The target is a protein from the NADH-ubiquinone oxidoreductase of Podospora, the respiratory enzyme also known as complex I.

Target sequence: MSGRYAFAKGLKEVRFLFCQTGEHSAATRSFLSRAYPIMKKNNPSTPIMLREAQGTLPKIYARYGLGQEKSQSLEGLSDKQIEDAVTQLVKNETS

The site combines an exposed strand, a neighbouring helix and nearby loops. The starting design is a 73-residue minibinder.

Starting binder: ILFFFEVIEKARPYLSPEEWDAITKDKNANYVVEFRELPDGILVYHFITGKGREWVLYLDADDNILKIERLRQ

Folding the sequences together gives this model.
């Protein structure tokens, strides 16, 4: 698995939470606009859900099974920092 | 990809006024969206609104609406 955004096999689900118009979510929207097609293409059987809600701060959730879930705020991060945070969560088997 | 409001704006000519209002004017609306691309280049957007309406939108490579499935109203 040499492709960008190759998810760990233990990853069951990814969710992104963000606001449609809020400036605090702009970097998250930018990241998703470029990266979501790649992530889905490279991991077609892993649900990647986008929850768009007015007024919410940007956040990523990763569910690993057996009740394990991690989340991380994306507020205040640049596009690159968001990419690094997402990569860490989606390539993480468990902690 | 297109985010939900971008997709729904392209679908607007095919929606009733009630459907449009229910989607766009609910202050507490949130949306769960999943996107995928089919082998023939058709783009599929699956979304569920916070009130449980469930829709599948099929778009061509130029983001034109090809089909709308209303799974739950």

All structures here are computed, and each change in binding reflects a model's assessment of the interface, not a measurement. Every mutant is built from and compared with the template, the best design so far. Substitutions are always in the binder.

## Mutant 1: Val33Leu

Val33, in the binder's first strand, makes a backbone hydrogen bond with target Leu50. Before we order Val33Leu, does it hurt binding?

Prediction: No, it is essentially neutral. Leu33 loses that bond and only grazes target Ile48 and Met49, while binder Val32 now rests against Leu50, perhaps compensating. The template stays.

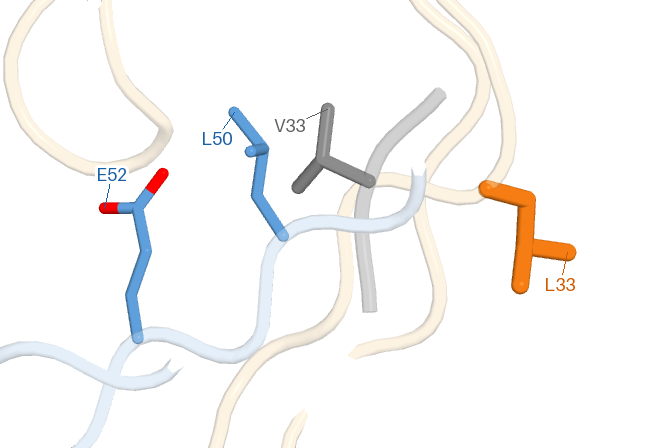
Val33Leu near target Leu50 and Glu52, with the old side chain gray, the new one orange and target residues blue. Here and below, any dashes link polar atoms that lie close in one sampled model; the discussion ignores those that don't recur across predictions.

## Mutant 2: Ser16Thr

Ser16 sits in a binder loop without lasting target contact. How does Ser16Thr affect the bound state?

Prediction: The bound state is essentially unaltered. Threonine makes no steady contact either, so its extra methyl group probably has nothing to offer. Serine stays.

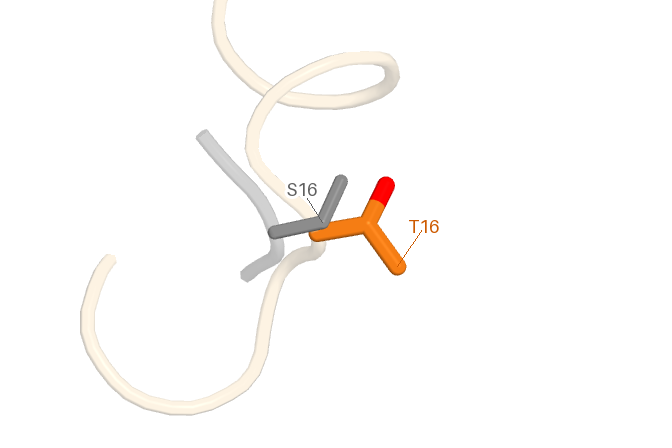
Ser16Thr, with no target residue near enough to draw.

## Mutant 3: Lys10Arg

Lys10, in the binder's first helix, has no regular partner on the target. What happens to affinity with Lys10Arg?

Prediction: Affinity holds steady. Arginine keeps the positive charge and likewise finds no partner. The template is unchanged.

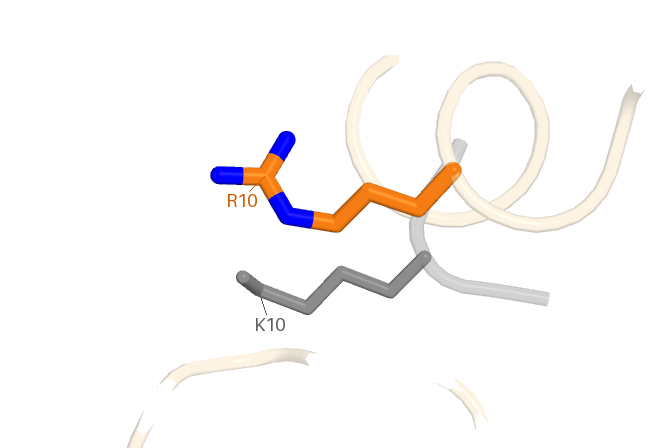
Lys10Arg, with no target residue in close range.

## Mutant 4: Glu34Lys

Glu34, in the binder's first strand, forms a salt bridge with target Lys40. Does Glu34Lys hurt binding?

Prediction: Yes, binding suffers. The model cannot place this mutant reliably. Losing the salt bridge is a likely cause, and facing Lys40 with another positive charge may add to it. Glutamate stays.

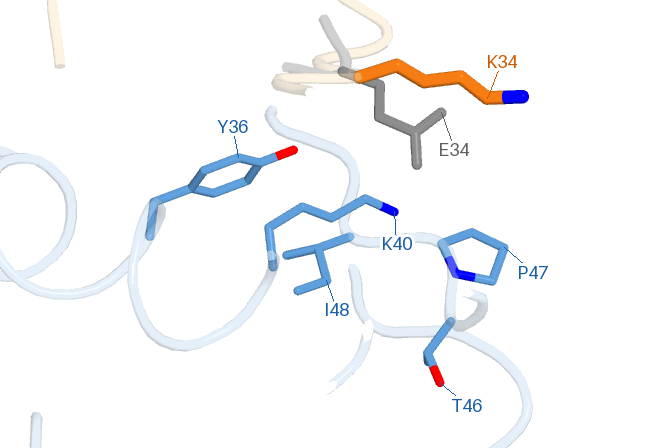
Glu34Lys laid onto the template's pose, near target Tyr36, Lys40 and Ile48.

## Mutant 5: Phe5Ile

Phe5, in the binder's first helix, lies against target Gln20. How would you characterise the impact of Phe5Ile on the bound state?

Prediction: The bound state is much the same. Isoleucine still meets Gln20, and binder Val32 picks up target Leu50. An aromatic ring seems unnecessary here, but the substitution is not adopted.

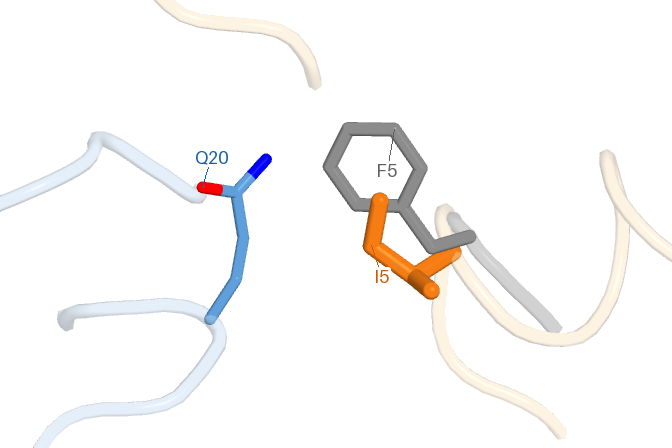
Phe5Ile beside target Gln20.

## Mutant 6: Phe4Pro

The backbone of Phe4, also in that helix, hydrogen-bonds to target Glu52. What does Phe4Pro do to affinity?

Prediction: Affinity barely moves. Proline, which has no backbone NH to donate, simply leans on Glu52. Binder Phe5 now supplies a backbone bond to that residue, plausibly covering the loss. The template stays.

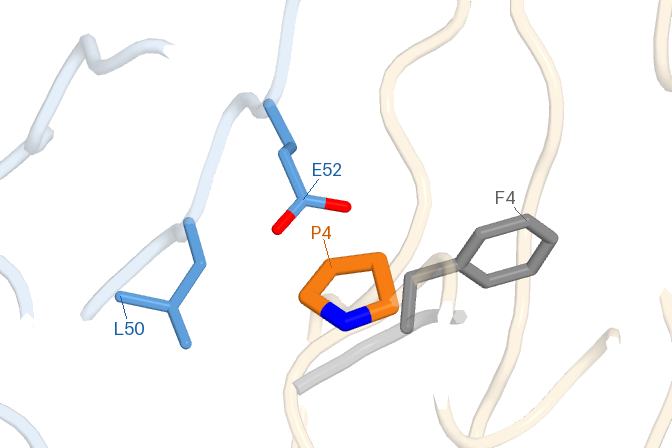
Phe4Pro near target Leu50 and Glu52.

## Mutant 7: Phe3Ala

Phe3, in the binder's opening loop, nestles among target Phe18, Arg29, Leu32, Ser33 and Leu50. Before we order Phe3Ala, does it hurt binding?

Prediction: Yes, binding suffers badly. No dependable pose emerges. A methyl group probably cannot fill the largely hydrophobic hollow that the ring occupies between the target's helix and sheet. Phe3 stays.

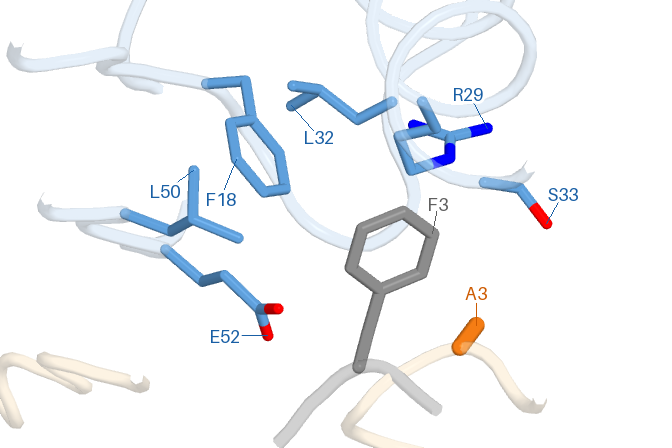
Phe3Ala with target Phe18, Arg29, Leu32, Ser33, Leu50 and Glu52.

## Mutant 8: Glu34Pro

Binder Glu34 still pairs with target Lys40. How does Glu34Pro affect the bound state?

Prediction: The bound state is destabilised. The placement is uncertain, as with lysine. Both substitutions remove the negative charge, which suggests that the salt bridge matters in this pose; proline may also distort the strand. Glutamate stays.

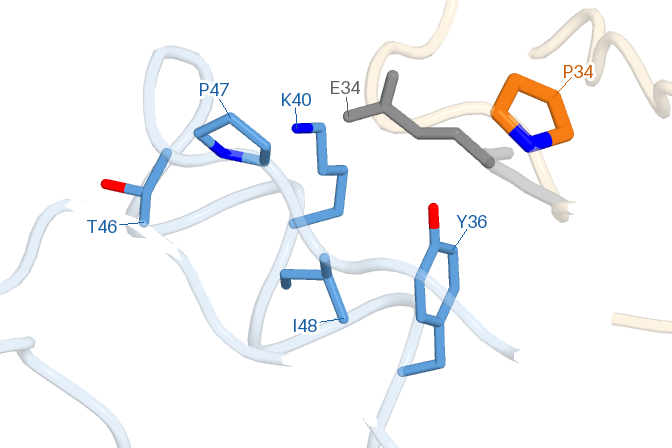
Glu34Pro near target Tyr36, Lys40 and Ile48.

## Mutant 9: Phe3Tyr

Binder Phe3 fills the hollow beside target Phe18 and Leu32. What happens to affinity when Phe3Tyr adds a hydroxyl group?

Prediction: Affinity falls sharply. The model settles on no trustworthy pose. The hollow may lack either room or a hydrogen-bonding partner for the hydroxyl, so keeping the ring is apparently not enough. Phenylalanine stays.

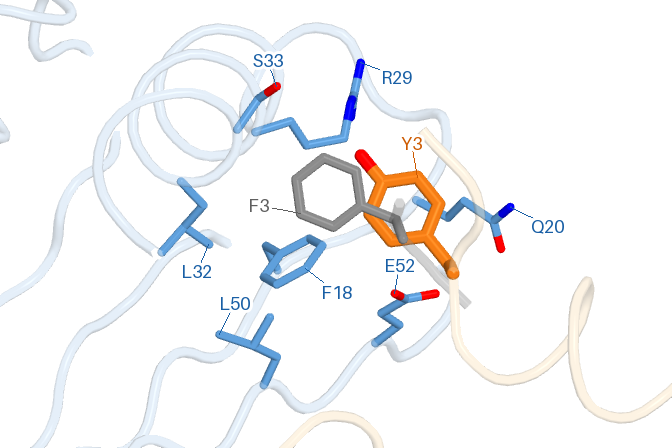
Phe3Tyr amid target Phe18, Arg29, Leu32, Ser33 and Leu50.

## Mutant 10: Asn30Asp

Asn30, in a binder loop, brushes target Arg51, Glu52 and Ala53. Does Asn30Asp hurt binding?

Prediction: No, it is about neutral. Aspartate forms a salt bridge with Arg51, yet brings no clear gain, perhaps because water competes for charges at the rim of an interface. Asparagine stays.

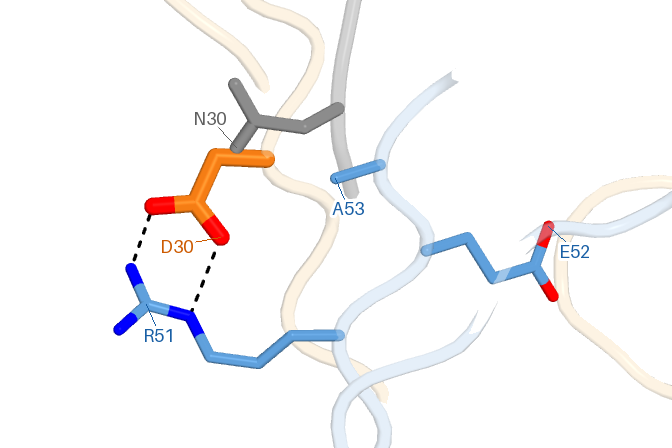
Asn30Asp beside target Arg51, Glu52 and Ala53.

## Mutant 11: Phe5Tyr and Phe35Tyr

Binder Phe5 touches target Gln20, while Phe35, in the first strand, lies against target Tyr36 and hydrogen-bonds to it through its backbone. How do Phe5Tyr and Phe35Tyr together affect the bound state?

Prediction: The bound state is practically unaltered. Both tyrosines keep those contacts, and Tyr5 adds a backbone bond to target Glu52. The hydroxyls seem to be accommodated, but neither is carried forward.

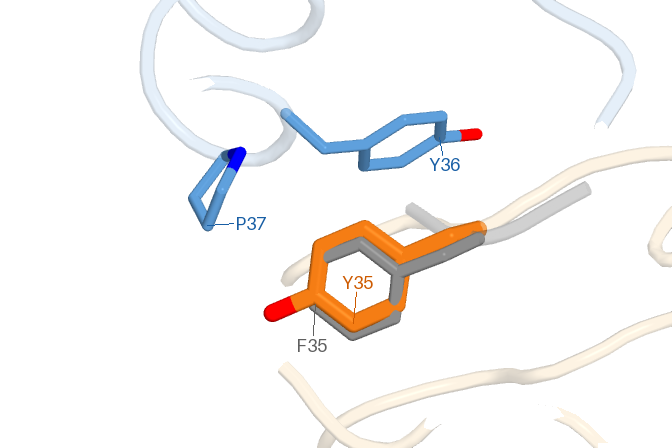
Phe35Tyr beside target Tyr36 and Pro37.

## Mutant 12: Val33Asn

Binder Val33 pairs backbone to backbone with target Leu50. What happens to affinity with Val33Asn?

Prediction: Affinity rises greatly. The pose shifts, and Asn33 pairs with the backbone of target Glu52, also packing against that residue and making a further hydrogen bond to it. Binder Phe35 takes over the pairing with Leu50 and rests on it, giving up its bond to Tyr36. Binder Phe3 trades Leu50 for Glu52, and Ile1 leaves target Pro37.

In effect, the strand slides by two residues. Asparagine's amide can form hydrogen bonds that valine and leucine side chains cannot, which probably favors this alignment. This mutant becomes the template.

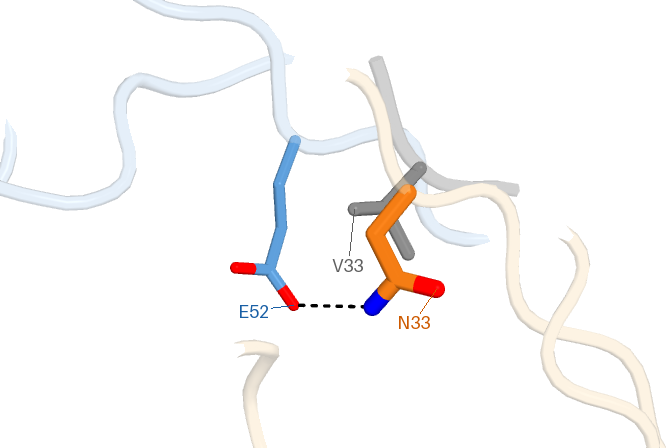
Val33Asn beside target Glu52, with the earlier binder laid onto the mutant's pose.

## Mutant 13: Ser16Thr and Leu59Phe

Neither Ser16 nor Leu59, in the binder's third strand, keeps contact with the target. Before we order Ser16Thr with Leu59Phe, does the pair hurt binding?

Prediction: Yes, binding suffers severely. Neither new residue engages the target, so contacts do not explain it. Ser16Thr was neutral on the earlier template, which casts suspicion on the bulkier Phe59 disturbing the fold, but Leu59Phe is not tested alone. Both are dropped.

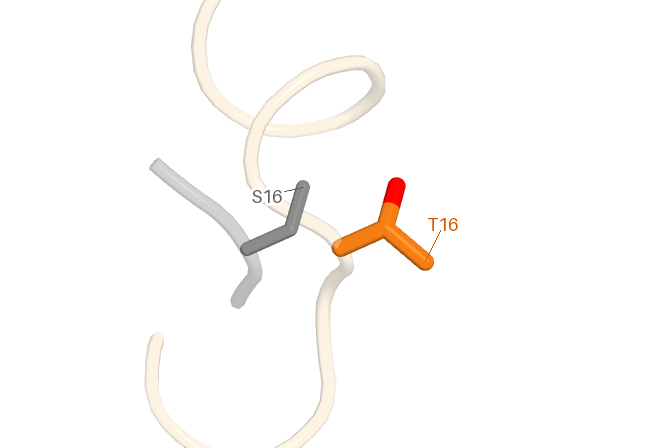
Ser16Thr, with no target residue close enough to show.

## Mutant 14: Ile1Pro and Tyr31Pro

In the current pose, binder Ile1 touches target Leu32, Tyr36 and Leu50. Binder Tyr31, in a loop, lies against target Gln20 and pairs with the backbone of Gln54. How do Ile1Pro and Tyr31Pro affect the bound state?

Prediction: The bound state is stabilised. Pro1 keeps Tyr36 and Leu50 but not Leu32, while Pro31 exchanges the old contacts for a backbone hydrogen bond to Gln20. Proline's rigidity may help hold the binder in a suitable shape, though neither substitution can be credited separately. Both enter the template.

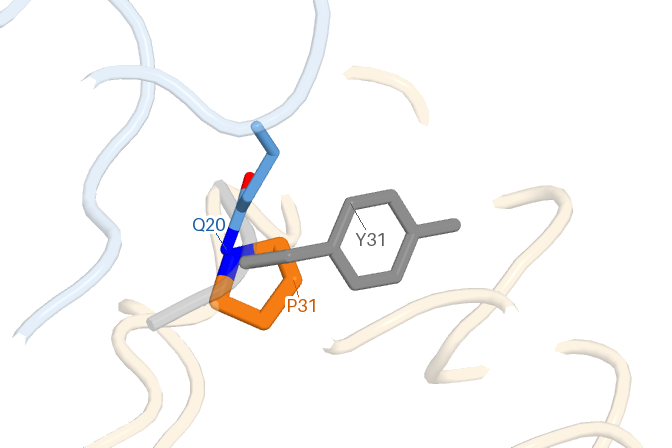
Tyr31Pro beside target Gln20.

## Mutant 15: Asn33Glu

Binder Asn33 holds target Glu52 through hydrogen bonds and packing. What does Asn33Glu do to affinity?

Prediction: Affinity falls steeply. The mutant has no reliable placement. Glutamate is longer, lacks the amide's hydrogen-bond donor and would bring a negative charge close to Glu52, all plausible reasons. Asparagine stays.

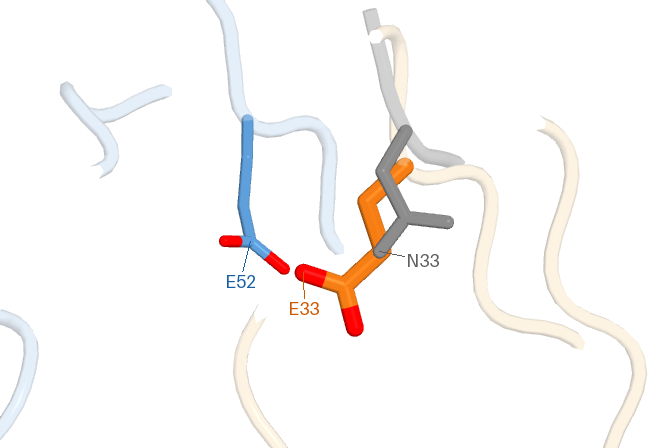
Asn33Glu laid onto the template's pose, beside target Glu52.

## Mutant 16: Phe3Tyr

Binder Phe3 now sits among target Phe18, Arg29, Leu32 and Glu52. Does Phe3Tyr hurt binding in this setting?

Prediction: Yes, binding suffers heavily again. Tyrosine keeps Phe18 and Glu52 but loses Arg29 and Leu32, while binder Glu34 gains a contact with target Met49. The hydroxyl probably stops the ring from seating against the target's helix. The template stays.

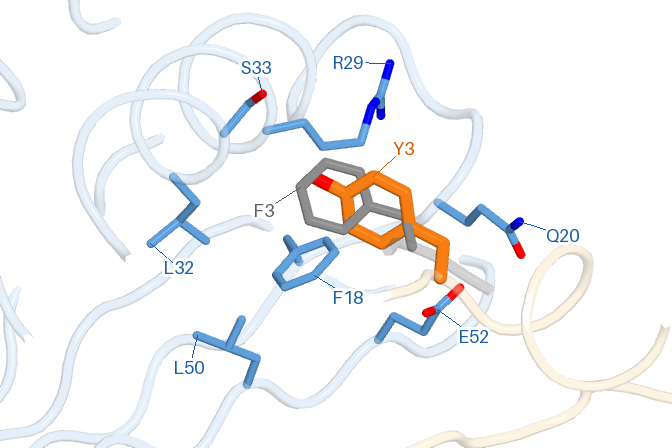
Phe3Tyr with target Phe18, Arg29, Leu32 and Glu52.

## Mutant 17: Phe3Val

Binder Phe3 spans the hollow from target Leu32 to Glu52. How would you characterise the impact of Phe3Val on the bound state?

Prediction: The bound state is strongly destabilised. Valine only skims Glu52, and binder Asn33 stops packing against that residue. Like alanine, valine is hydrophobic but seems too short to fill the space. Phenylalanine stays.

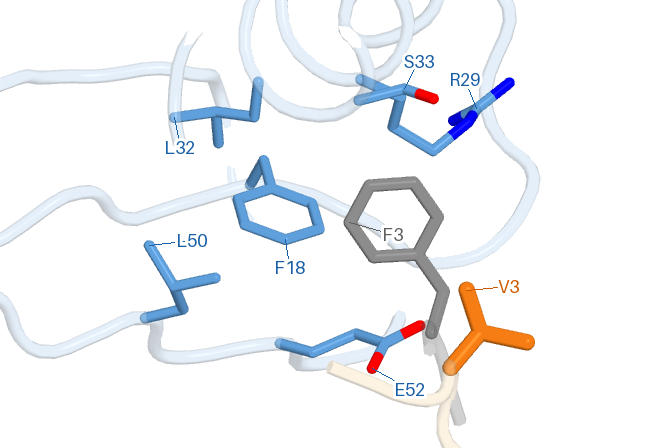
Phe3Val near target Phe18, Arg29, Leu32 and Glu52.

## Mutant 18: Ile48Thr

Binder Ile48, in the second strand, has no persistent target contact. What happens to affinity with Ile48Thr?

Prediction: Affinity rises. Threonine makes no steady contact either, but binder Val32 moves from target Arg51 to Ala53, and Asn33 stops packing against Glu52 while keeping its hydrogen bonds. These changes do not clearly explain the gain, which may come indirectly through the binder's sheet. Thr48 is carried forward.

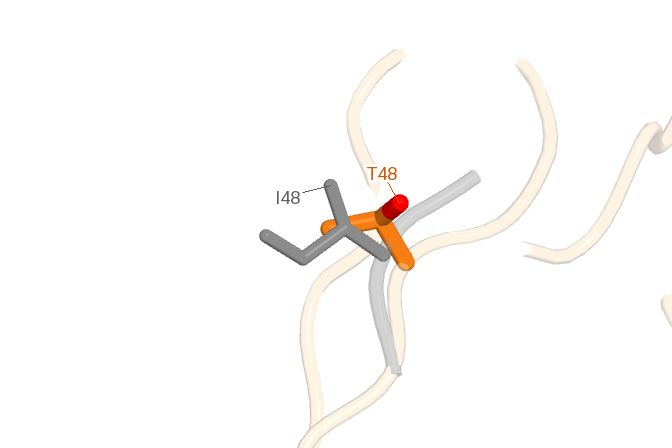
Ile48Thr, with no target residue near enough to appear.

## What the target wants

The best design overall carries Ile1Pro, Tyr31Pro, Val33Asn and Ile48Thr. It is predicted to bind far better than the starting design, with a confidently modelled interface.

Final binder: PLFFFEVIEKARPYLSPEEWDAITKDKNANPVNEFRELPDGILVYHFTTGKGREWVLYLDADDNILKIERLRQ

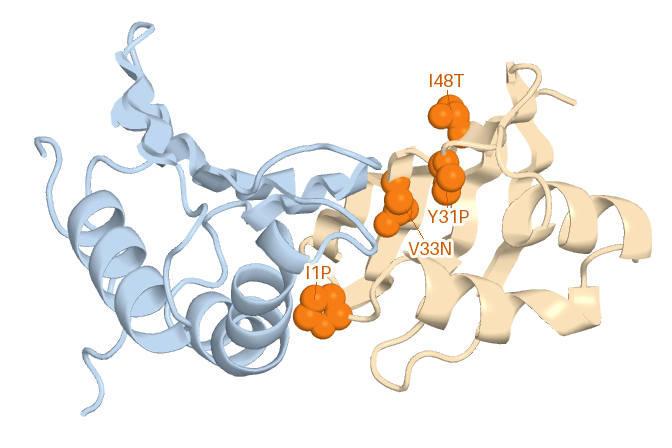
The final complex, with the target pale blue, the binder pale orange and side chains that differ from the start as orange spheres.

Above all, the predictions favor phenylalanine at binder position 3, against target Phe18, Arg29, Leu32 and Glu52. Avoid shrinking it to alanine or valine, or adding tyrosine's hydroxyl.

They also favor a binder strand paired with the target's exposed strand, with Asn33 bonded to Glu52 and Phe35 bonded to Leu50 and resting on Tyr36. Position 33 does best with a small neutral amide; valine and leucine are less favorable, and glutamate is one to avoid. Keep the acidic Glu34, which meets target Lys40 at the start and Arg51 in the final design, although its replacements are tested only in the starting pose. Binder Glu37 ends up against target Tyr36 and Lys40, but is never varied.

Around this core, the predictions favor prolines at binder positions 1 and 31 as a pair, and threonine at 48. Positions 4, 5 and 30 tolerate the changes tried in the starting pose. Avoid combining Ser16Thr with Leu59Phe, and do not assume that a residue away from the interface is free to change.